# Mutating a minibinder against a copper(I)-binding protein

The target was a copper(I)-binding protein from Betaproteobacteria.

Target sequence: MTSLHTVSPLSRRTWLVGSALLGLALALPAAAHDFKHGTLRIDHPYATPTGAGMANGAVYFRAIENTGAEPDRLLSASTPIAQSVELHRMQVDDGVMRMRPIEAMDLPAKTTVSLRHGQPLHLMLMGLQRPLVLGERFALTLRFERAGEREVMVWVQQPRAGSAAHAH

Starting binder sequence: QEVFRAADVEVRVDGEDFEVEAKIERFSEDSLRAFERVVEEARRLAGRSPRRQRIYAQLQGMLEFFRARLSQ

Here is the predicted structure of the unmutated complex.
Amino acid sequence: MTSLHTVSPLSRRTWLVGSALLGLALALPAAAHDFKHGTLRIDHPYATPTGAGMANGAVYFRAIENTGAEPDRLLSASTPIAQSVELHRMQVDDGVMRMRPIEAMDLPAKTTVSLRHGQPLHLMLMGLQRPLVLGERFALTLRFERAGEREVMVWVQQPRAGSAAHAH
Amino acid sequence: QEVFRAADVEVRVDGEDFEVEAKIERFSEDSLRAFERVVEEARRLAGRSPRRQRIYAQLQGMLEFFRARLSQ
């Protein structure tokens, strides 16, 4: 009978206090890796490091999700660390890779768009004011047609590897 | 318009639309290494030229794409 309630008062109280503090800590701002506003979720913006003398950099996202009933578009972006930001599309047709700047990125209603490295879409930072250094972060403002402006934080990191993705 | 060529890889750059086109006859380790050589040449030639720095950055993005495709 007493074995059903053998949890010591200290152990049980410590667990409950720990759970409450952990829950509160999870509610506190942490290093933000996804950014929400209304129906848009901007998931994990990242950039690859740049070497010495490199004037431009690339920005990727794990995804941009539109959970809403209305489509949206990413029209432009800006950051204090670059002179401008371009939107680029990569295509492959019959062994031909083509990369070109585009005017907007479509975010269809109820769709998740992948913008990882190796996906067709990404941002290019033109005219970097400083190198992109592994482990650092920078502000990036995204301008959506419907959602308006949203500032996110971009983390400079190596792309997450699949097992054979790191041939270098 | 600029053209870079190495083995199975030809890269063309259209200055009007800033399109970079790389023709890869076969996505393989051999053509990846050829493309890496093209990207390295673009790095070497870039210097302080804004145009060549842009071409180099686009080629690096294409290289990241190429590597990801082979890891499938």

All structures and binding effects described here were computed by a model rather than measured.

## Ala22Phe/Lys23Pro/Gln60Glu

On binder strand 3, Ala22 made backbone hydrogen-bonding and packing contacts with target Met97, while Lys23 rested against target Val96. Gln60, on binder helix 2, grazed target Met54. When the three mutations were introduced, predicted binding became far looser, and the starting design remained the current lead.

The model could not place this mutant reliably. Proline lacks an amide hydrogen and fits strands poorly, and phenylalanine may have been too bulky for alanine's space, so either could have disrupted pairing with the target strand.

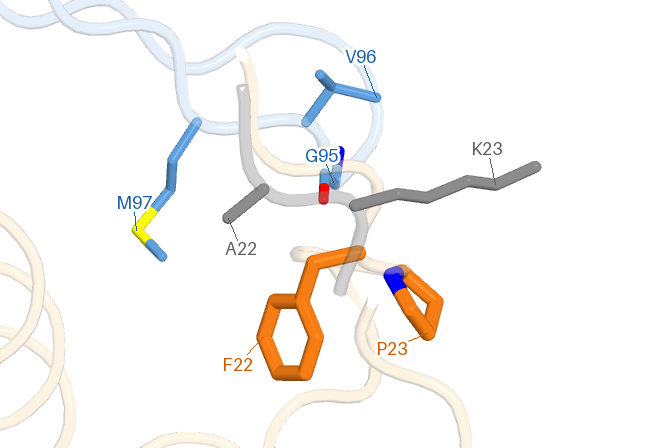
Ala22Phe/Lys23Pro laid onto the earlier pose beside target Gly95, Val96 and Met97, with old side chains gray, new ones orange and target residues blue. Throughout, dashed lines are the polar contacts of just the one model drawn; the text goes by what most predictions agree on, which may be fewer bonds.

## Val20Leu/Phe65Ser

Binder Val20 paired its backbone with target Met99, and Phe65, on helix 2, lay across target Met90, Val92, Met97, Gly118 and Gln119. Predicted affinity came out roughly flat, leaving the current lead in place.

Leu20 kept the backbone bond, but Ser65 only skimmed the target. Binder Phe66 gained packing against target Met97 as Ala22 lost it, so a neighbouring ring may have partly compensated for the missing one.

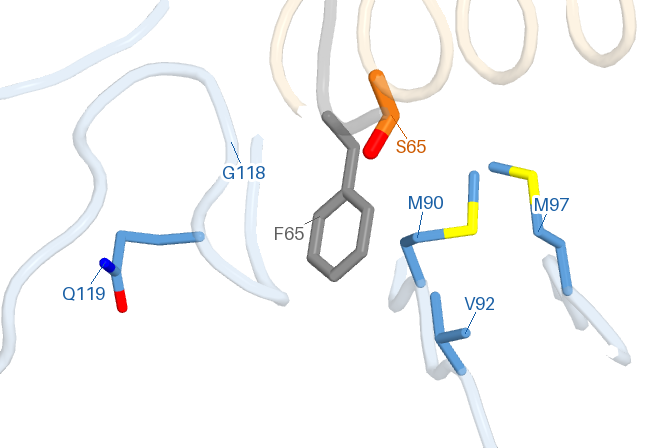
Phe65Ser beside target Met90, Val92, Met97, Gly118 and Gln119.

## Phe65Asn/Ser71Ile

This mutant replaced the same broadly packed ring, along with binder Ser71, which had no lasting target contact. With these changes, recognition was predicted to continue essentially unaltered, and neither was kept.

Asn65 lay against target Met90 and Met97 and hydrogen-bonded to the Gly118 backbone, while Ile71 brushed target Ser163. Binder Phe66 again took over from Ala22 at target Met97, and binder Arg69 reached target Val92. Despite its many contacts, Phe65 appeared replaceable.

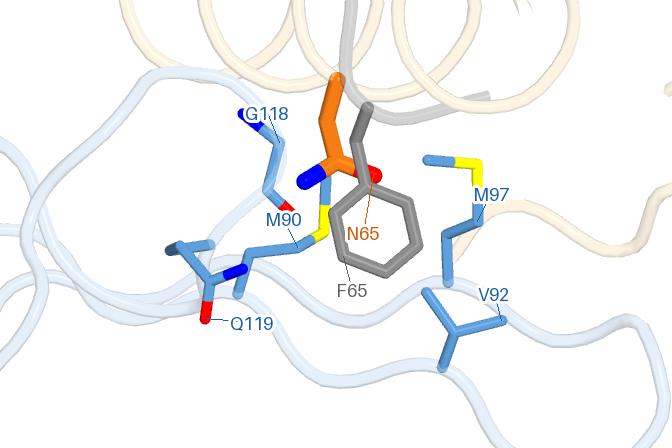
Phe65Asn with target Met90, Val92, Met97 and Gly118.

## Glu19Asp/Met62His

Binder Glu19 lay against target Arg98 and Arg100, forming a salt bridge with the latter. Binder Met62 sat among target Met90, Met97 and Met99. There was reason to expect weaker binding from this pair, so it was dropped.

The shorter Asp19 hardly reached Arg100. His62 retained the methionine contacts and hydrogen-bonded to the target Met97 backbone, but losses elsewhere included binder Val20's backbone bond. Either the missing salt bridge or a polar ring among oily side chains could have been responsible.

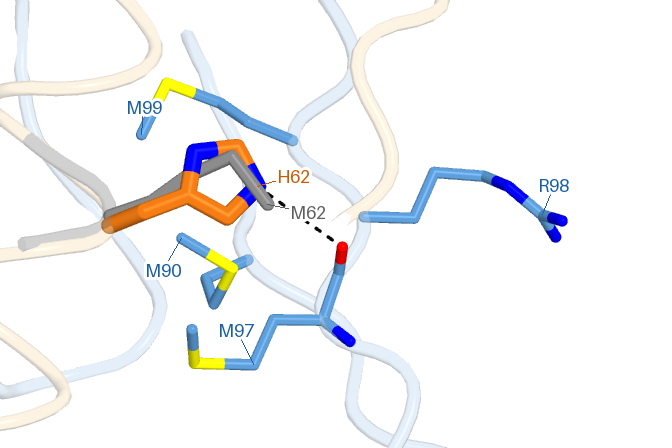
Met62His among target Met90, Met97, Arg98 and Met99.

## Glu19Tyr/Ile24Ser/Met62Phe

Binder Glu19 and Met62, partners of the target's arginines and methionines respectively, changed together with Ile24, which paired with the target Gly95 backbone and leaned on Met97. Per the model, the trio probably lowered affinity greatly, and the current lead stood.

No dependable bound structure emerged. Losing a charge, removing a hydrophobic contact and forcing a rigid ring among the methionines were all plausible causes.

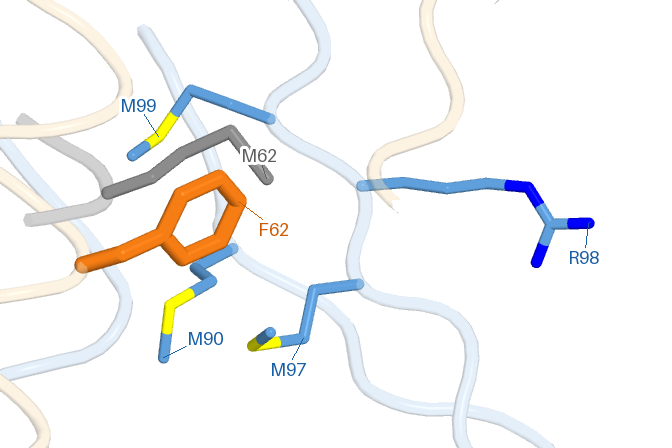
Met62Phe with target Met90, Met97, Arg98 and Met99.

## Lys23Thr/Arg54Gln

Binder Lys23 touched target Val96, while Arg54, on helix 2, formed a salt bridge with target Glu86 and lay against Met126. Introducing these mutations gave looser predicted binding, and they were discarded.

Thr23 made only glancing contact. Gln54 hydrogen-bonded to Glu86 but lost the Met126 packing. A neutral amide may have been a poor substitute for a charge pair, although the strand mutation could also have contributed.

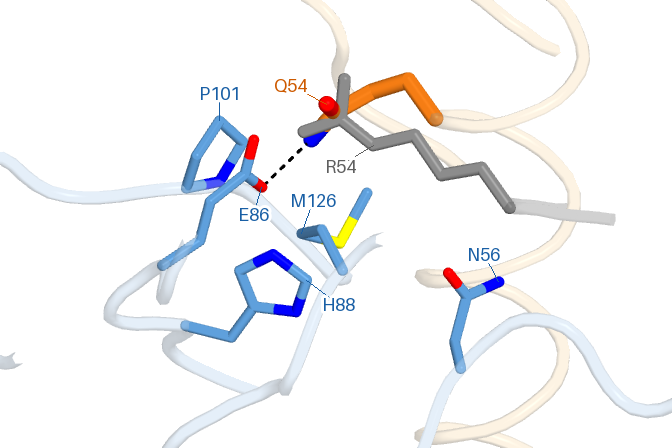
Arg54Gln near target Glu86, His88 and Met126.

## Lys23Arg/Leu32Ala/Gln60Arg

Binder Lys23 rested on target Val96, Leu32 on helix 1 had no persistent target contact, and Gln60 just reached target Met54. Predicted affinity went up, and this mutant became the current lead, carrying all three mutations forward.

Arg23 preserved the Val96 contact and Ala32 stayed off the interface. Arg60 now packed against target Met54, and binder Phe66 met target Met97. Arginine's long chain may have suited the methionine, though no mutation was tested alone.

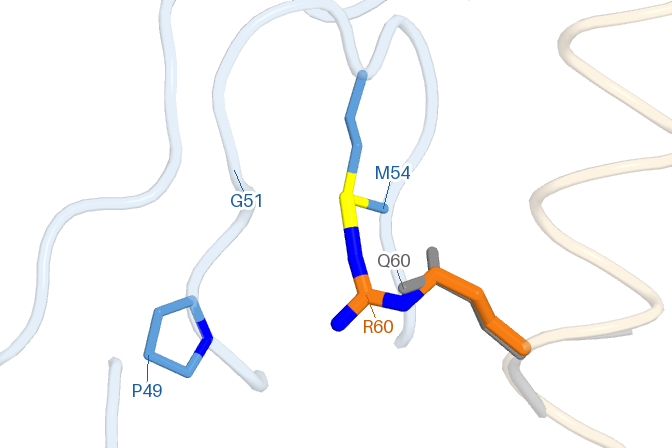
Gln60Arg beside target Pro49, Gly51 and Met54.

## Arg60Lys/Phe65Leu/Arg67Lys

Binder Arg60 lay on target Met54, Phe65 covered the patch around target Met90 and Val92, and Arg67 had no stable target partner. With these substitutions, recognition was predicted to deteriorate sharply, so none was retained.

Lys60 left Met54 and merely brushed target Pro49. Leu65 lost Val92, and binder Phe27 and Phe35 came off target Met97. Since position 65 had tolerated more drastic changes, the lost methionine packing seemed a likelier cause than the missing ring itself. Chemically conservative swaps were not necessarily harmless.

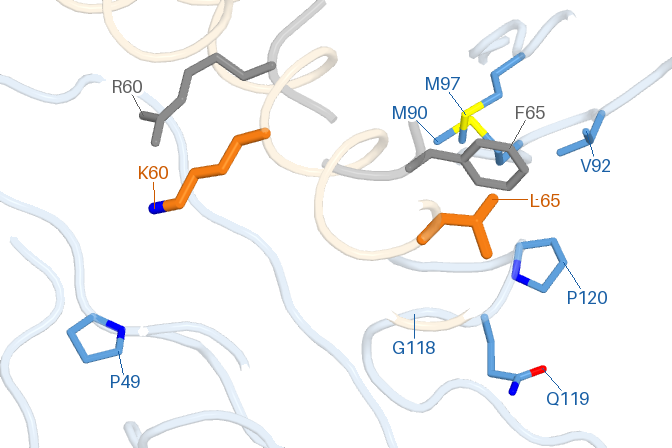
Arg60Lys/Phe65Leu with target Pro49, Met90, Val92 and Met97.

## Arg54Lys/Glu64Gln

Binder Arg54 engaged target Glu86 and Met126, and binder Glu64 hydrogen-bonded to target Tyr60. There was reason to expect binding neither much stronger nor much weaker, and the current lead was unchanged.

Lys54 preserved both the salt bridge and the packing, suggesting that either long, positive side chain could serve. Gln64 lost the Tyr60 bond, apparently at little cost.

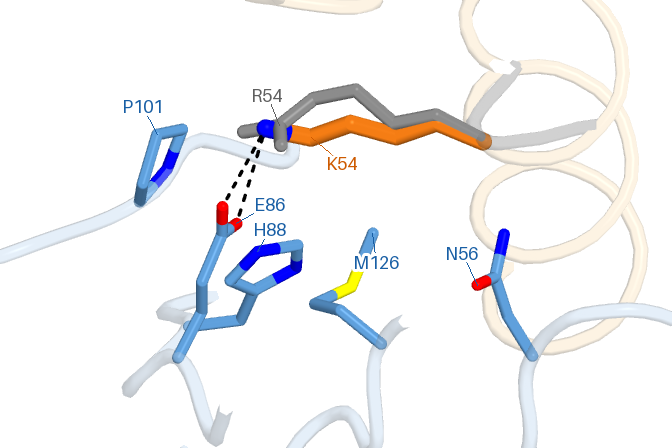
Arg54Lys near target Glu86, His88 and Met126.

## Arg54Ser/Arg67Asp

Two binder arginines changed here: Arg54, the partner of target Glu86 and Met126, and Arg67, which lacked a regular target contact. Per the model, the pair probably lowered affinity, and it was set aside.

Ser54 lost both partners and only grazed target Asn56, while Asp67 remained unengaged. Binder Val20's backbone bond and Gln58's packing against target His88 also disappeared. Serine's lack of reach and charge was the simplest explanation, although the charge reversal at 67 could have mattered.

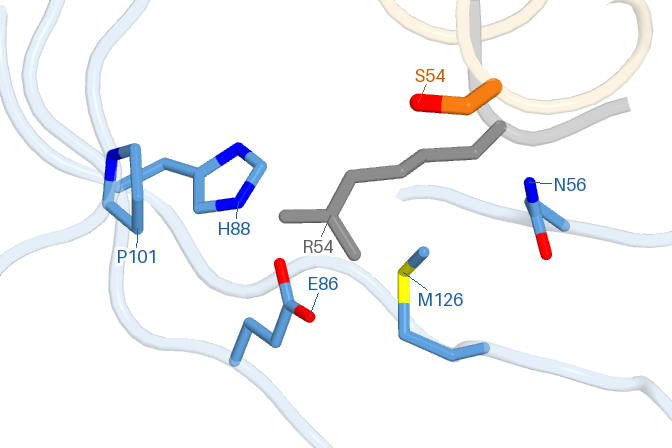
Arg54Ser with target Asn56, Glu86 and Met126.

## Gln53Asn/Tyr56Val

On helix 2, binder Gln53 hydrogen-bonded to the backbone of target loop residues Gly53 and Ala55, while binder Tyr56 leaned on the intervening Met54. Once both mutations were introduced, modelled binding was looser, so neither advanced.

Asn53 still touched target Ala55 and kept its backbone bond to target Asn56, but the hydrogen bonds to the loop were gone. Val56 made no lasting contact. Both replacements were probably too short to hold this loop.

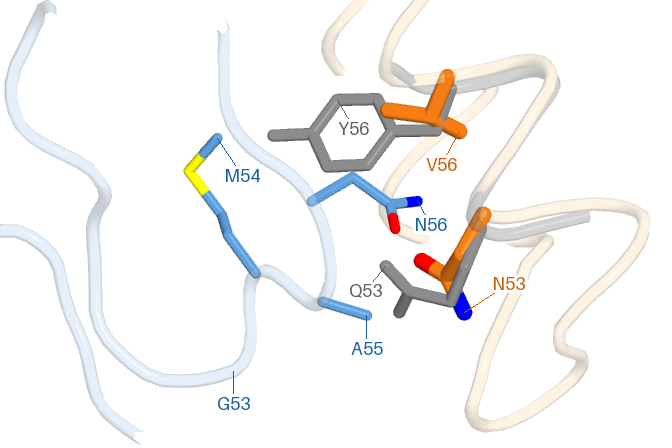
Gln53Asn/Tyr56Val beside target Gly53, Met54, Ala55 and Asn56.

## Glu21Met/Ala68Ile

Binder Glu21 lay against target Val96 and Arg98, forming a salt bridge with the arginine, and binder Ala68 skimmed target His117 and Gly118. With both changed, predicted recognition continued much as before, and the current lead stayed.

Met21 kept the Arg98 packing without the charge pair, and binder Arg23 lost Val96. Ile68 settled against His117 and Gly118. Gains and losses may have cancelled, or neither site mattered much.

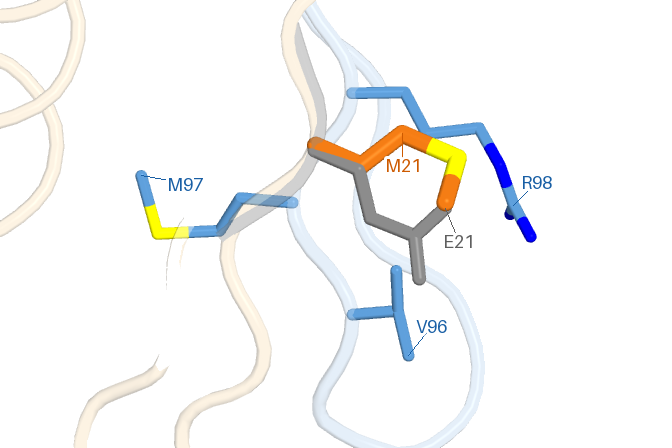
Glu21Met beside target Val96, Met97 and Arg98.

## Arg54Ala/Glu64Asp

This mutant shortened binder Arg54, which contacted target Glu86 and Met126, and binder Glu64, which bonded to target Tyr60. There was reason to expect far weaker binding, and it was rejected.

Ala54 only brushed target Asn56, Asp64 scarcely reached Tyr60, and binder Val20 again lost its backbone bond. Because the Tyr60 bond had seemed dispensable in Arg54Lys/Glu64Gln, suspicion fell mainly on position 54, though aspartate's poor fit to helices may have added to the cost.

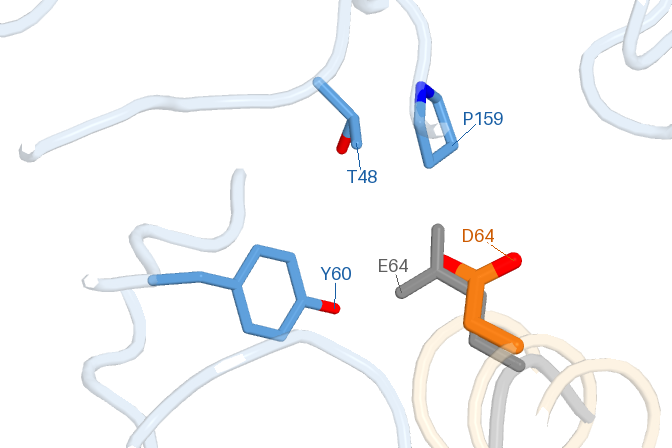
Glu64Asp near target Thr48, Tyr60 and Pro159.

## Val20Ile/Gly61Ser

Both binder positions faced target Met99: Val20 paired with its backbone, and Gly61 touched it lightly from helix 2. Per the model, these mutations probably boosted affinity, and both entered the current lead.

Ile20 kept the backbone bond and Ser61 packed against Met99, although binder Ala57 lost target Met124. Serine may have filled space that glycine left empty, and branched isoleucine suits a strand, but their contributions could not be separated.

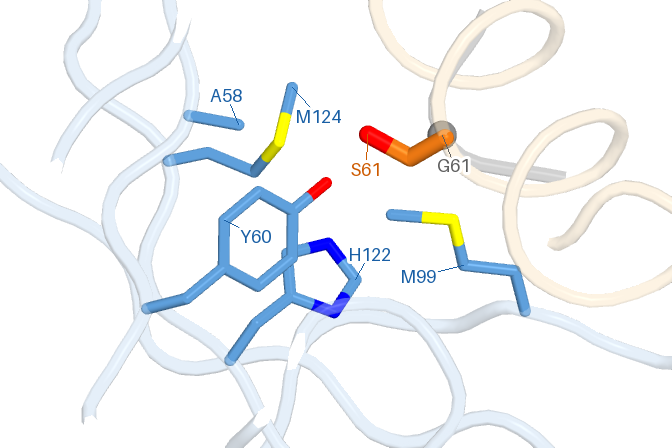
Gly61Ser with target Ala58, Tyr60, Met99, His122 and Met124.

## Ala22Gln/Met62Leu

Binder Ala22 paired with and rested against target Met97, and binder Met62 contacted target Met90, Met97 and Met99. Introducing this pair made computed binding far looser, so the current lead was retained.

Gln22 lost the backbone bond and only grazed target Gly95. Leu62 no longer reached Met99, and binder Phe35 left Met97. As with Ala22Phe, a larger residue may have pried the strands apart, while leucine may have lacked methionine's reach and flexibility.

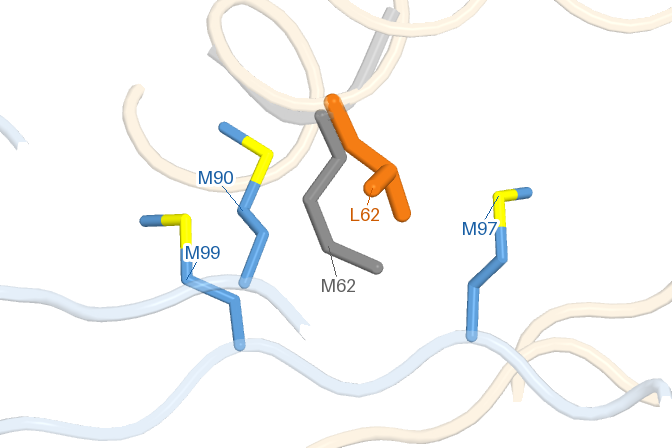
Met62Leu among target Met90, Met97 and Met99.

## Gln58Arg/Ser61Gln

Binder Gln58 lay against target His88 and Met99, and binder Ser61 also touched Met99. Predicted affinity went steeply down, and both mutations were left behind.

Yet Arg58 kept those contacts and added a salt bridge to target Glu86, while Gln61 hydrogen-bonded to target Tyr60 and met Met99, His122 and Met124. The contacts did not explain the result. Crowding, or repulsion between binder Arg58 and Arg54, was a possibility.

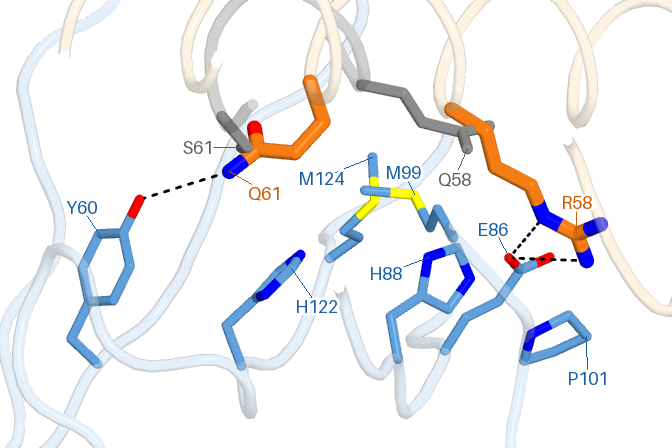
Gln58Arg/Ser61Gln near target Tyr60, Glu86, His88, Met99 and Met124.

## Asp17Ser/Ser61Glu

Asp17, in a binder loop, lightly touched target Pro101, and binder Ser61 rested on target Met99. With both mutations made, recognition was predicted to improve, and this mutant became the current lead.

Ser17 remained marginal. Glu61 packed against target Ala58, Met99 and Met124 and took over the hydrogen bond to target Tyr60 from binder Glu64, which now touched target His117. That combination plausibly helped, although removing Asp17's charge could have contributed. Glutamine had made similar contacts, hinting that the preceding mutant's trouble lay with Arg58 or that the charge at 61 mattered.

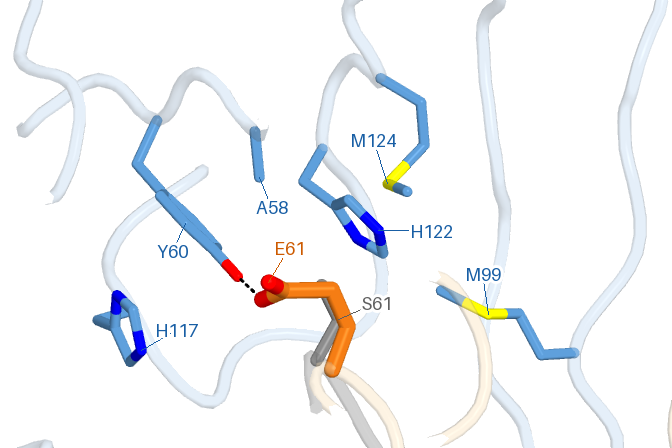
Ser61Glu with target Ala58, Tyr60, Met99, His117 and Met124.

## The final design and what the target favors

The best design carried Asp17Ser/Val20Ile/Lys23Arg/Leu32Ala/Gln60Arg/Gly61Glu. It was predicted to bind far better than the starting design, with a confidently modelled interface.

Final sequence: QEVFRAADVEVRVDGESFEIEARIERFSEDSARAFERVVEEARRLAGRSPRRQRIYAQLREMLEFFRARLSQ

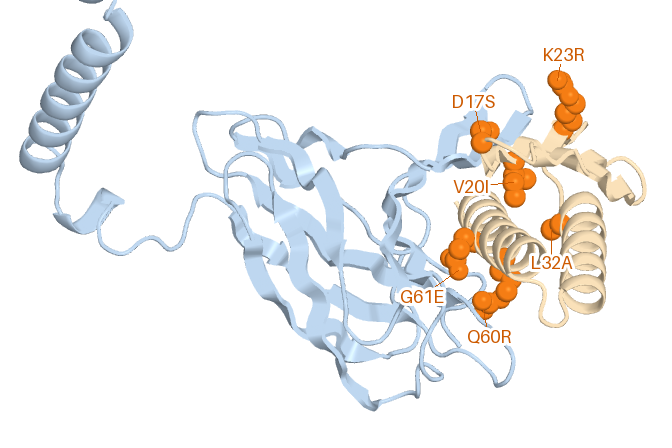
The whole final complex, with the target pale blue, the binder pale orange and side chains that differ from the start as orange spheres.

The predictions favored a binder strand whose positions 20, 22 and 24 paired with the backbone of target Met99, Met97 and Gly95, with branched hydrophobic residues at 20 and 24 and a small alanine at 22. On the helix, they favored flexible Met62 among the target's methionines, and arginine or lysine at 54 to reach target Glu86 and Met126. Binder Gln53, Tyr56 and Arg60 held the target's Met54 loop, while binder Glu61 combined packing with a hydrogen bond to target Tyr60. Binder positions 21, 64 and 65 each tolerated some change.

The predictions disfavored mutants with bulk at 22, proline at 23, replacements for Glu19 or Met62, a neutral residue at 54, shorter side chains at 53 and 56, or arginine at 58. Because every mutant combined mutations, these preferences remained inferences. Overall, preserved strand pairing and side chains of suitable reach were better guides to predicted binding than added contacts alone.